# Design review: a minibinder for a putative bacterial zinc-binding protein

The starting design is an 85-residue minibinder that sets one strand alongside a strand of its target and rests a loop against a target helix. The target is a putative zinc-binding protein from bacteria, possibly a single domain of it. All structures and binding effects here are computed, and none has been measured.

Target sequence: MNVHSKSLPLIYSCSGCSSAAQMANYIAIQLDRRGDAEMSCIAGVGGNVKSLVRIAISGRPIIAIDGCSLQCVRSCLAKHYVTPTKHILGFVE

Starting binder sequence: GNLPKVTSMRIFIYELRYKDGSYVRIPGLHEKFSDATEEYLLSDIEKYNFKDVESFKVVESKDISEEEKKEIIKKAKSGEEIKLN

Predicted structure:
């Protein structure tokens, strides 16, 4: 039996320029810096970059943070049949 | 005419809502021509529980002066409620 330390959840954030997208990115960075998650690149998943897709489909828990109702992070993951274990939606009123 | 100083600062008040229905309000700053400023207001961010955030929204925003910026930073560090009036 291979005994490993637990893998951190992956975190993906919205890359948009709106204030809500910036907060999505900020939350992701803070969780990564604090050791609560490992941030990975949603642009690589959306662009089908093989090594980044491999990480996304690895079976690790995923926190996805979207900054608008278009939910681009969720859509990029869904393209590869990945459902986040937690989805945080932010928006500007 | 004089070229205006093109730096201006827009403050956003974010409401982070938790699963139990509670929330916190956090200021965030954007300088229109500088990326550096947001970390200053949120440097003590570890007191905020990001792990349990369920959703968030921008509840208020406006352009502010440098004097208003200093006052908001002071309030944020002391834990006082921040209102944009």
């Amino acid at each position: 039996m291979n005994v490993h330390s637990k893998s951190l959840p992956l975190i993906y954030s919205c890359s948009g320029c709106s204030s809500a997208a910036q907060m999505a990115n900020y939350i992701a960075i803070q969780l990564d810096r604090r050791g609560d998650a490992e941030m990975s690149c949603i642009a690589g998943v959306g662009g089908n970059v093989k090594s980044l897709v491999r990480i996304a489909i690895s079976g690790r828990p995923i926190i996805a943070i979207d900054g608008c109702s278009l939910q681009c992070v969720r859509s990029c993951l869904a393209k590869h049949y990945v459902t986040p274990t937690k989805h945080i939606l932010g928006f500007v009123e | 005419g004089n070229l205006p100083k093109v730096t201006s600062m827009r403050i956003f008040i974010y409401e982070l809502r938790y699963k139990d229905g509670s929330y916190v309000r956090i200021p965030g700053l954007h300088e229109k021509f500088s990326d550096a400023t947001e970390e200053y207001l949120l440097s003590d961010i570890e007191k905020y529980n990001f792990k349990d955030v369920e959703s968030f929204k921008v509840v208020e925003s406006k352009d502010i002066s440098e004097e208003e910026k200093k006052e908001i930073i002071k309030k944020a560090k002391s834990g006082e409620e921040i209102k944009l009036n």

On the binder's fourth strand, Phe56 and Val58 form backbone hydrogen bonds with the target's Leu89 to Phe91 stretch. The preceding binder loop, including Ile45 and Phe50, meets the target helix around Ile27 and Gln30. Binder residues Phe12, Tyr14 and His30 sit near the start of that helix, by Ser19, Gln22 and Met23.

## 1. Val53Ala

Val53Ala scores far below the starting design. The binder's loop residue Val53 hydrogen-bonds to target Lys86 through its backbone, and the mutant has no reliable docked position. Alanine has the same backbone groups, so this contact does not explain the loss.

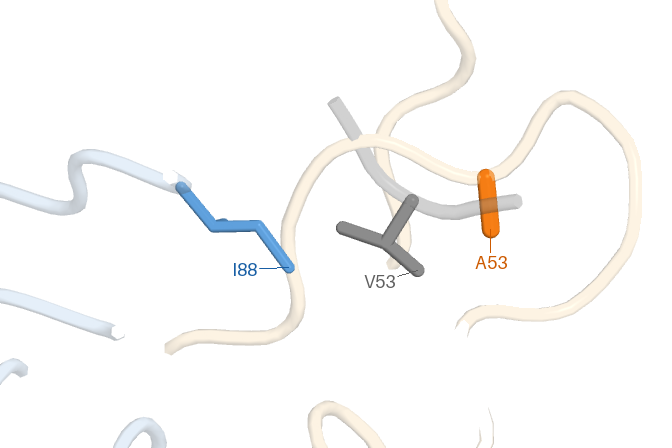
Val53Ala overlaid on the earlier pose near target Ile88, with the old side chain gray, the new one orange and target residues blue. These views use one predicted model apiece and draw its polar contacts as dashes; a bond that most other predictions lack is treated as absent in the text.

## 2. His30Gln

His30Gln is computed to be highly unfavorable. On the binder's second strand, histidine rests against target Gln22 and hydrogen-bonds to it. Glutamine can also form hydrogen bonds, but the complex becomes uncertain, perhaps because a flexible amide replaces a rigid ring.

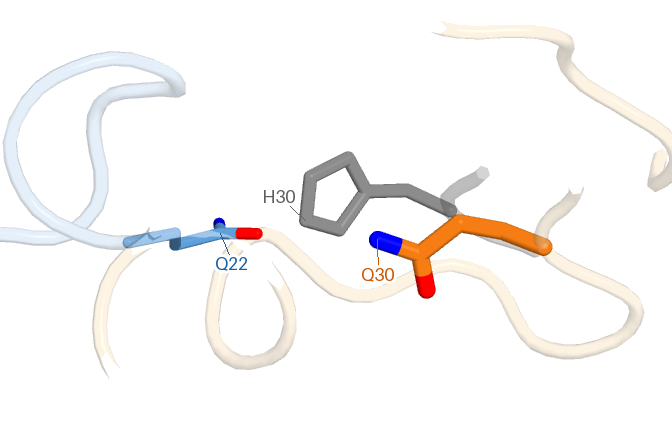
His30Gln overlaid on the earlier pose, beside target Gln22.

## 3. Phe12Leu

With Phe12Leu, the binder is predicted to bind much more weakly. Phe12, on its first strand, lies against target Ser19, and the mutant cannot be placed with confidence. Leucine is also hydrophobic, so the ring's size or flatness may matter.

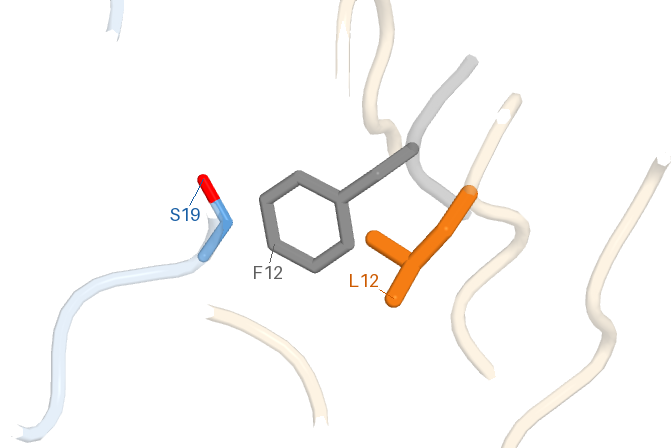
Phe12Leu overlaid on the earlier pose, beside target Ser19.

## 4. Ile11Val, Ala36Gly and Lys57Ile

Together, Ile11Val, Ala36Gly and Lys57Ile score above the starting design, and all are carried forward. Binder positions 11 and 36 have no consistent target contact before or after. Ile57 gives up lysine's salt bridge with target Glu93 but still touches that residue and Phe91, and its branched side chain suits a strand.

Elsewhere, binder Glu54 gains a salt bridge with target Lys86, while binder Tyr40 and Leu42 reach Gln22 and Met23 respectively. The hydrogen bond from binder His30 disappears, so it seems dispensable here. No single mutation can be credited.

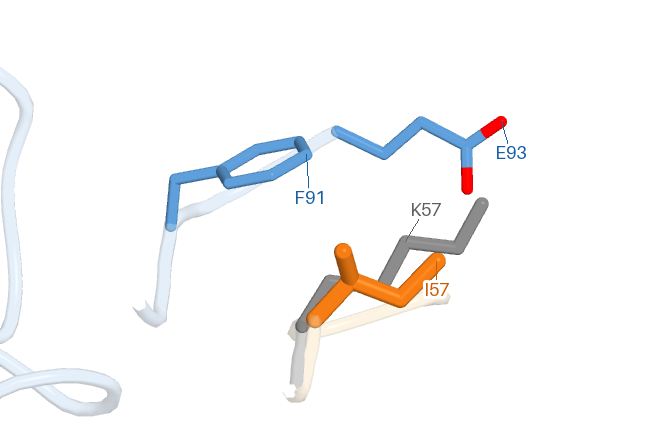
Lys57Ile with target Phe91 and Glu93.

## 5. Tyr14Arg, Leu42Val and Phe56Leu

The combination of Tyr14Arg, Leu42Val and Phe56Leu scores far below the best design so far, and its binding arrangement is unresolved. All the replaced residues touch target Met23, and Phe56 also fills a largely nonpolar site between the target's helix and strand. Adding charge while shrinking hydrophobic side chains could undermine this patch, though the effects cannot be separated.

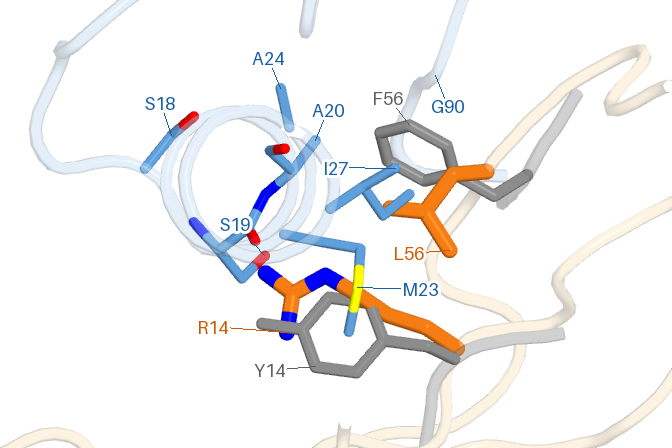
Phe56Leu and Tyr14Arg overlaid on the earlier pose, near target Ser19, Ala20, Met23 and Ile27.

## 6. Leu41Ser

Leu41Ser leaves predicted binding essentially unchanged and is not kept. Neither side chain at this position on the binder's third strand makes lasting target contact, which probably explains the tolerance. Binder Glu60 gains a hydrogen bond to target Ser19 and binder Leu42 leaves Met23, with no net benefit.

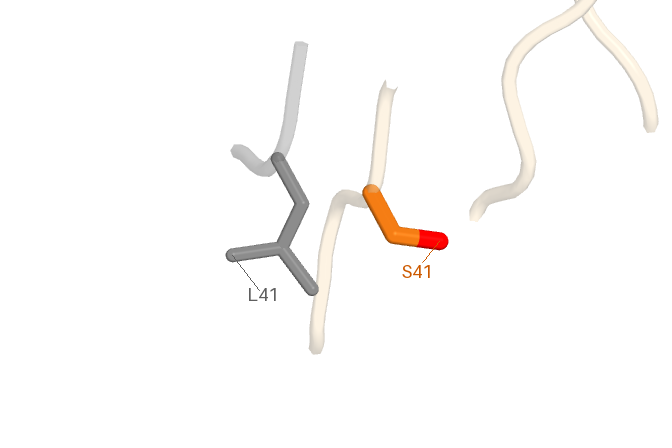
Leu41Ser, with no target residue close enough to be drawn.

## 7. Tyr40Trp, Tyr48Gln and Phe50Pro

Tyr40Trp, Tyr48Gln and Phe50Pro are jointly computed to be very unfavorable. In the best design so far, Tyr40 hydrogen-bonds to the backbone of target Cys17, Tyr48's backbone bonds to Arg34, and Phe50 covers the helix from Tyr26 to Arg34. The mutant has no dependable pose. Tryptophan lacks the hydroxyl, and proline both removes an aromatic ring and constrains the loop, so several causes are plausible.

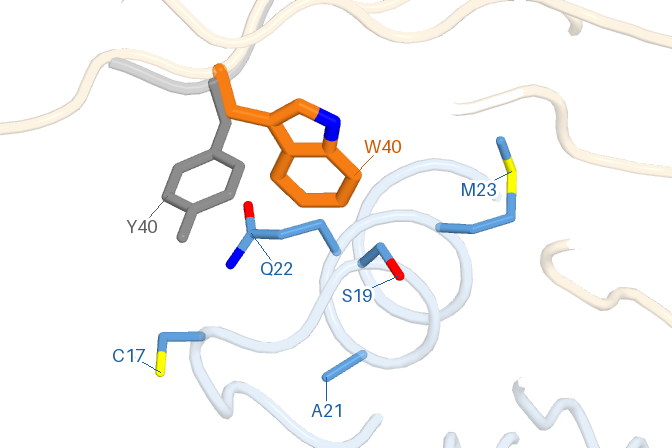
Tyr40Trp overlaid on the earlier pose, near target Cys17, Ser19, Gln22 and Met23.

## 8. Tyr14Leu

The Tyr14Leu mutant is predicted to bind more tightly and becomes the best design so far. Tyrosine hydrogen-bonds to the backbone of target Ser19, whereas leucine keeps only the contact with Met23. Binder Phe12 shifts from Ser19 to Met23, and binder Tyr40 now reaches both. The smaller side chain may let its neighbors close around the flexible, nonpolar methionine, outweighing the lost hydrogen bond.

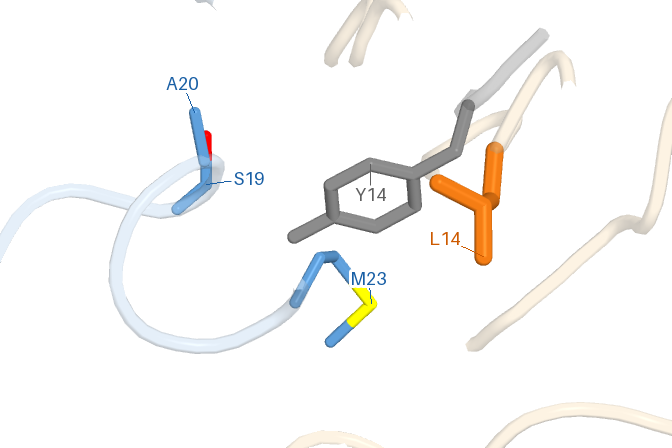
Tyr14Leu with target Ser19, Ala20 and Met23.

## 9. Phe50Ala

Phe50Ala scores far below the best design so far. The binder's ring spans target Ile27, Gln30, Leu31 and Arg34, but alanine reaches only Leu31. The backbone hydrogen bonds from binder Ile45 and Tyr48 to Arg34 also vanish, suggesting that the ring both covers the helix and holds its own loop in place.

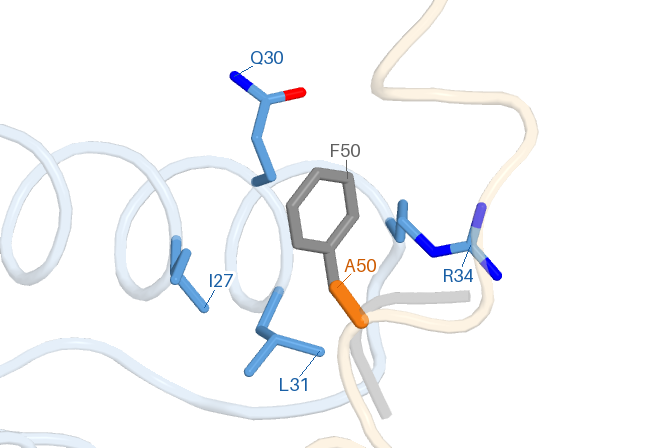
Phe50Ala with target Ile27, Gln30, Leu31 and Arg34.

## 10. Leu42Val

Alone, Leu42Val scores level with the best design so far, and leucine stays. Valine keeps the contacts with target Met23 and Tyr26, so a shorter aliphatic side chain appears sufficient. This points toward the other mutations in mutant 5 as the cause of its loss, although the background has since changed.

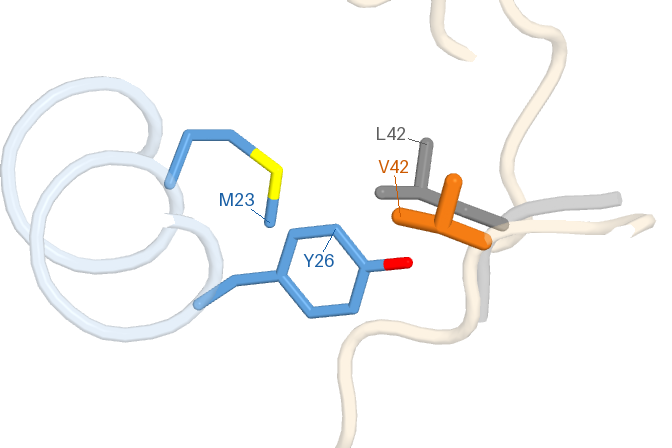
Leu42Val with target Met23 and Tyr26.

## 11. Tyr48His, Asp52Ser and Ser55Pro

A mutant carrying Tyr48His, Asp52Ser and Ser55Pro is predicted to bind far more weakly, with no trustworthy placement on the target. Beforehand, Tyr48's backbone bonds to target Arg34, Asp52 grazes Lys86, and Ser55 lightly brushes Ile88 and Leu89. Proline lacks a backbone NH and could distort the binder's pairing strand just before Phe56, but it is not tested separately.

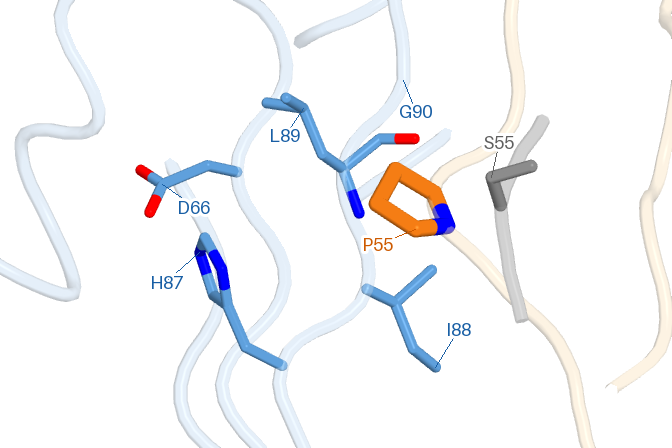
Ser55Pro overlaid on the earlier pose, near target His87, Ile88, Leu89 and Gly90.

## 12. Phe56Ile

Phe56Ile is computed to be strongly unfavorable. The binder's phenylalanine nestles among Ala20, Met23, Ala24 and Ile27 of the target helix and Ile65, Ile88, Leu89 and Gly90 of its strands. With isoleucine, no clear complex emerges. The small alanines and glycine seem to leave room for a long, flat ring that a branched side chain cannot replace, which also fits the result for mutant 5.

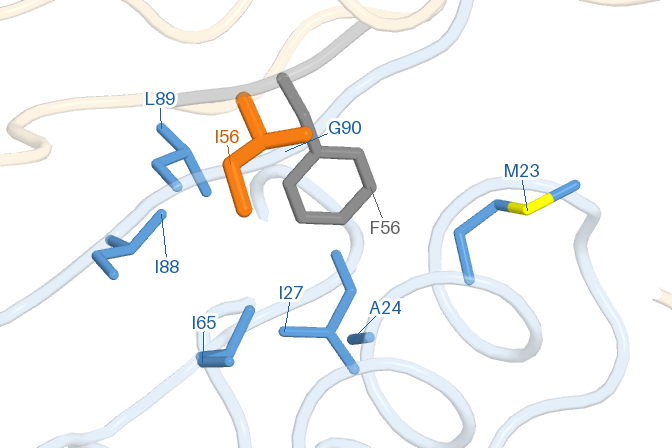
Phe56Ile with target Met23, Ala24, Ile27, Ile65 and Ile88.

## 13. Leu42Tyr

Leu42Tyr scores below the best design so far. Tyrosine retains the contacts with target Met23 and Tyr26 and adds a hydrogen bond to the backbone of Gln22, while binder Tyr40 gains one to Ser19. These additions do not explain the decline, but a bulky, polar ring may fit less comfortably here than leucine or valine.

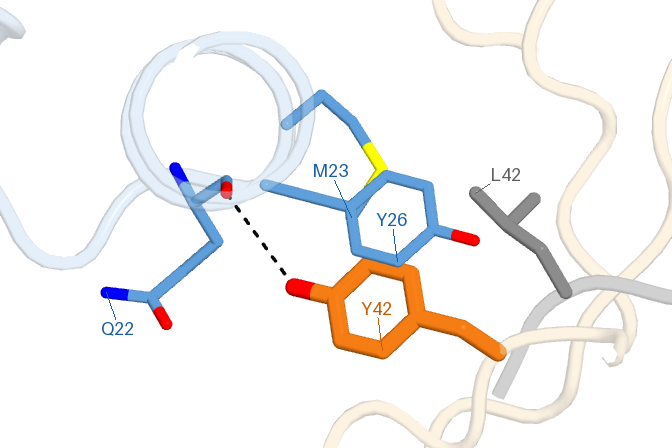
Leu42Tyr with target Gln22, Met23 and Tyr26.

## 14. Leu42Tyr, Phe50Tyr and Ser55Ala

Combining Leu42Tyr, Phe50Tyr and Ser55Ala gives much weaker predicted binding than the best design so far. Tyr42 touches target Met23 but not Tyr26, Tyr50 keeps phenylalanine's partners, and Ala55 remains peripheral. Binder Phe12 and Tyr40 both lose Met23, and a backbone bond to target Arg34 moves from binder Ile45 to Glu46. The drop exceeds that of Leu42Tyr alone, so one or both added mutations probably contribute.

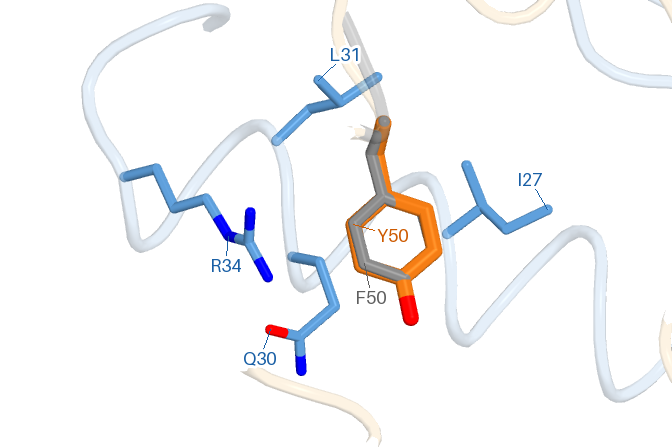
Phe50Tyr with target Ile27, Gln30, Leu31 and Arg34.

## 15. Leu14Trp, Glu46Asp and Val58Trp

Leu14Trp, Glu46Asp and Val58Trp together score far below the best design so far. Trp58 abandons valine's contacts with target Ser19, Ala20 and Met23 for Val92 and Glu93, and loses the backbone bond to Glu93. Trp14 now touches those same helix residues, and binder Phe12 leaves Met23. Asp46, like glutamate, only skims target Arg34. Crowding by the tryptophans is a plausible cause, though neither is isolated.

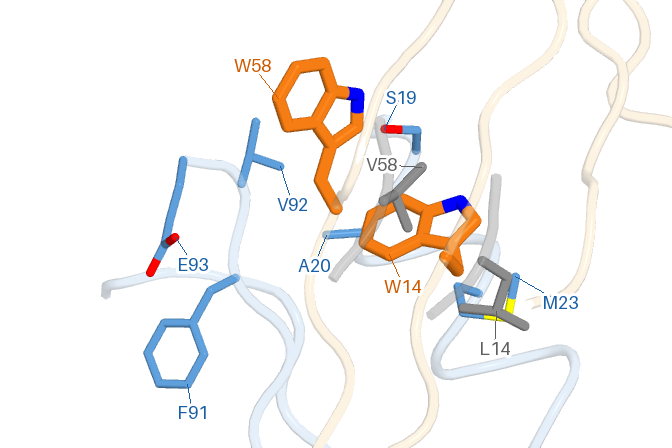
Val58Trp and Leu14Trp with target Ser19, Ala20, Met23, Val92 and Glu93.

## 16. Val53Ala

On the best design so far, Val53Ala is computed to be roughly neutral and is not adopted. Alanine preserves the backbone hydrogen bond to target Lys86. The same mutation is very unfavorable in the starting design, so its effect depends on context, and the intervening mutations may have made the interface more tolerant.

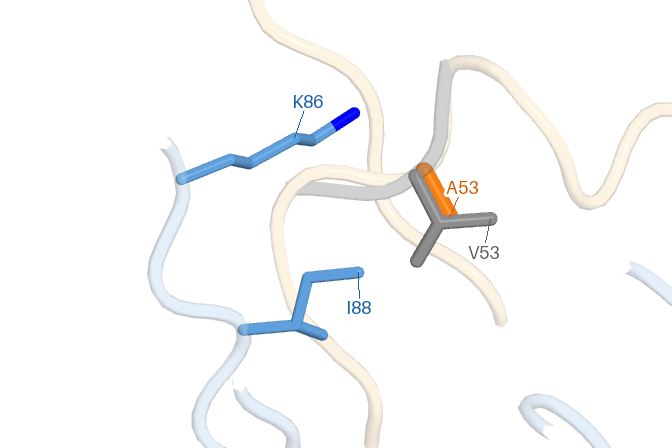
Val53Ala with target Lys86 and Ile88.

## 17. Ile45Pro

Ile45Pro scores above the best design so far and is carried forward. Proline gives up isoleucine's contact with target Gln30 but keeps Tyr26 and the backbone hydrogen bond to Arg34. Binder Tyr40 gains a hydrogen bond to target Ser19, while binder Phe50 loses Leu31. The contacts alone give no clear reason for the gain; proline may stiffen the loop in a shape suited to binding.

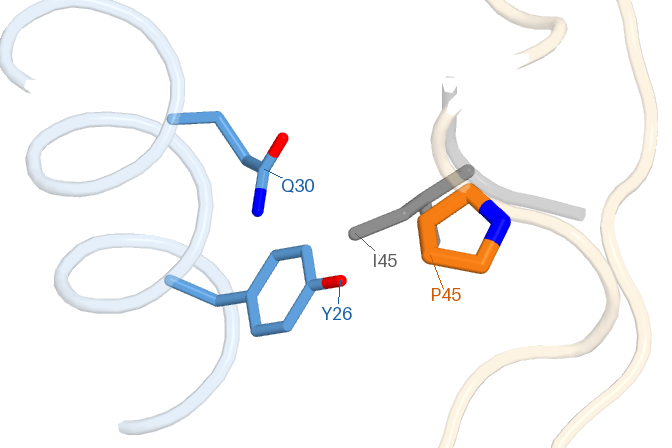
Ile45Pro with target Tyr26 and Gln30.

## 18. Val58Ala

Val58Ala is predicted to bind more weakly than the best design so far. Alanine maintains the backbone bonds with target Phe91 and Glu93 and still touches Ser19 and Ala20, but falls short of Met23. Strand pairing survives, so the cost probably comes from reduced nonpolar contact or alanine's lower preference for strands.

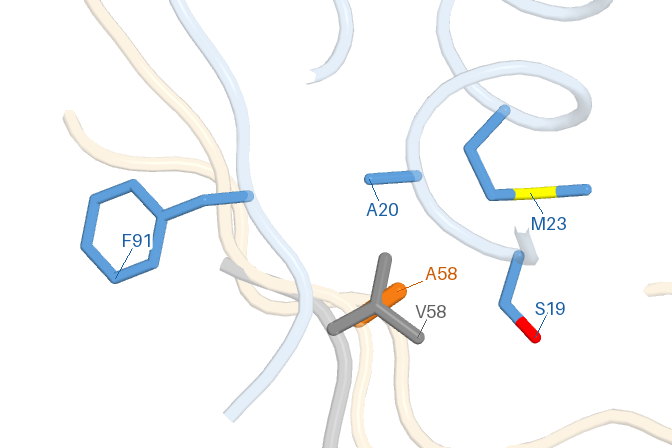
Val58Ala with target Ser19, Ala20, Met23 and Phe91.

## 19. Leu42His

Leu42His is computed to be unfavorable. Histidine still meets target Met23 and Tyr26, but binder Pro45 loses Tyr26, and new contacts from binder Leu14, Leu16 and Phe50 do not compensate. As with tyrosine, a polar ring seems less suited to this position than an aliphatic side chain.

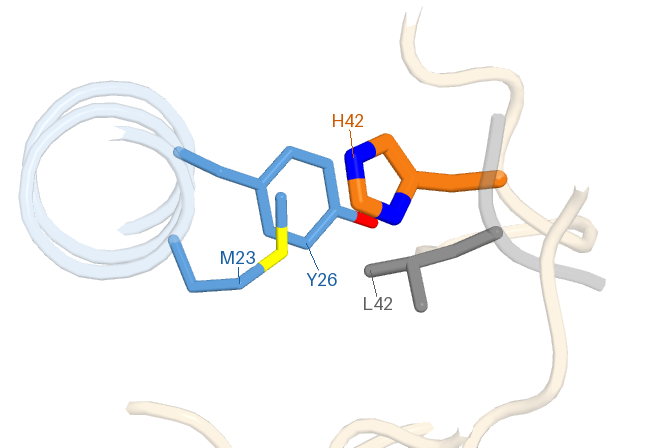
Leu42His with target Met23 and Tyr26.

## The final design

The best design overall is mutant 17, which carries Ile11Val, Tyr14Leu, Ala36Gly, Ile45Pro and Lys57Ile. It scores far above the starting design, and its interface is predicted with confidence.

Final binder sequence: GNLPKVTSMRVFILELRYKDGSYVRIPGLHEKFSDGTEEYLLSDPEKYNFKDVESFIVVESKDISEEEKKEIIKKAKSGEEIKLN

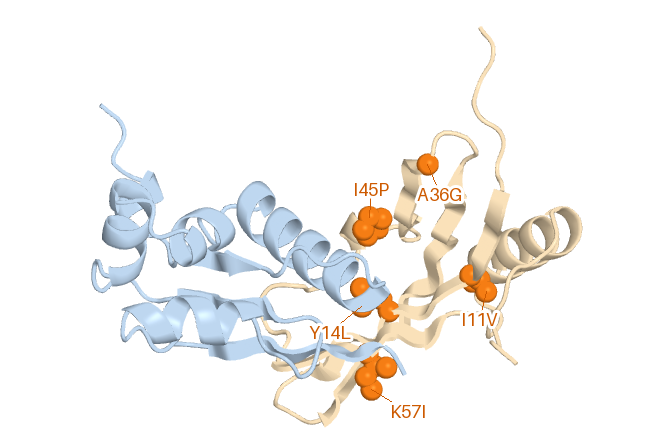
The final complex, with the target pale blue, the binder pale orange and side chains that differ from the start as orange spheres.

## What this target wants from a binder

The predictions favor a binder strand paired with target Leu89 to Glu93, with Phe56 filling the site between helix and strands. Binder position 58 does best with valine, which reaches target Met23 where alanine and tryptophan do not. Around that methionine, the favored binder residues are Phe12, Leu14, Tyr40 and leucine or valine at 42.

Farther along the target helix, the predictions favor Phe50 against Ile27, Gln30 and Arg34, with Pro45 and Tyr48 bonding to Arg34 through their backbones. Binder Glu54 and Glu60 add polar contacts with target Lys86 and Ser19, though neither is tested by mutation.

The changes to avoid are smaller side chains at binder positions 12, 50, 56 and 58, and polar rings at 42. Replacing binder His30 or Val53 calls for care, since both are sensitive in the starting design. Tryptophans at 14 and 58 and prolines at 50 and 55 are suspect, but fare poorly only as parts of combinations. Overall, a snug nonpolar fit appears to count for more in these predictions than an extra side-chain hydrogen bond.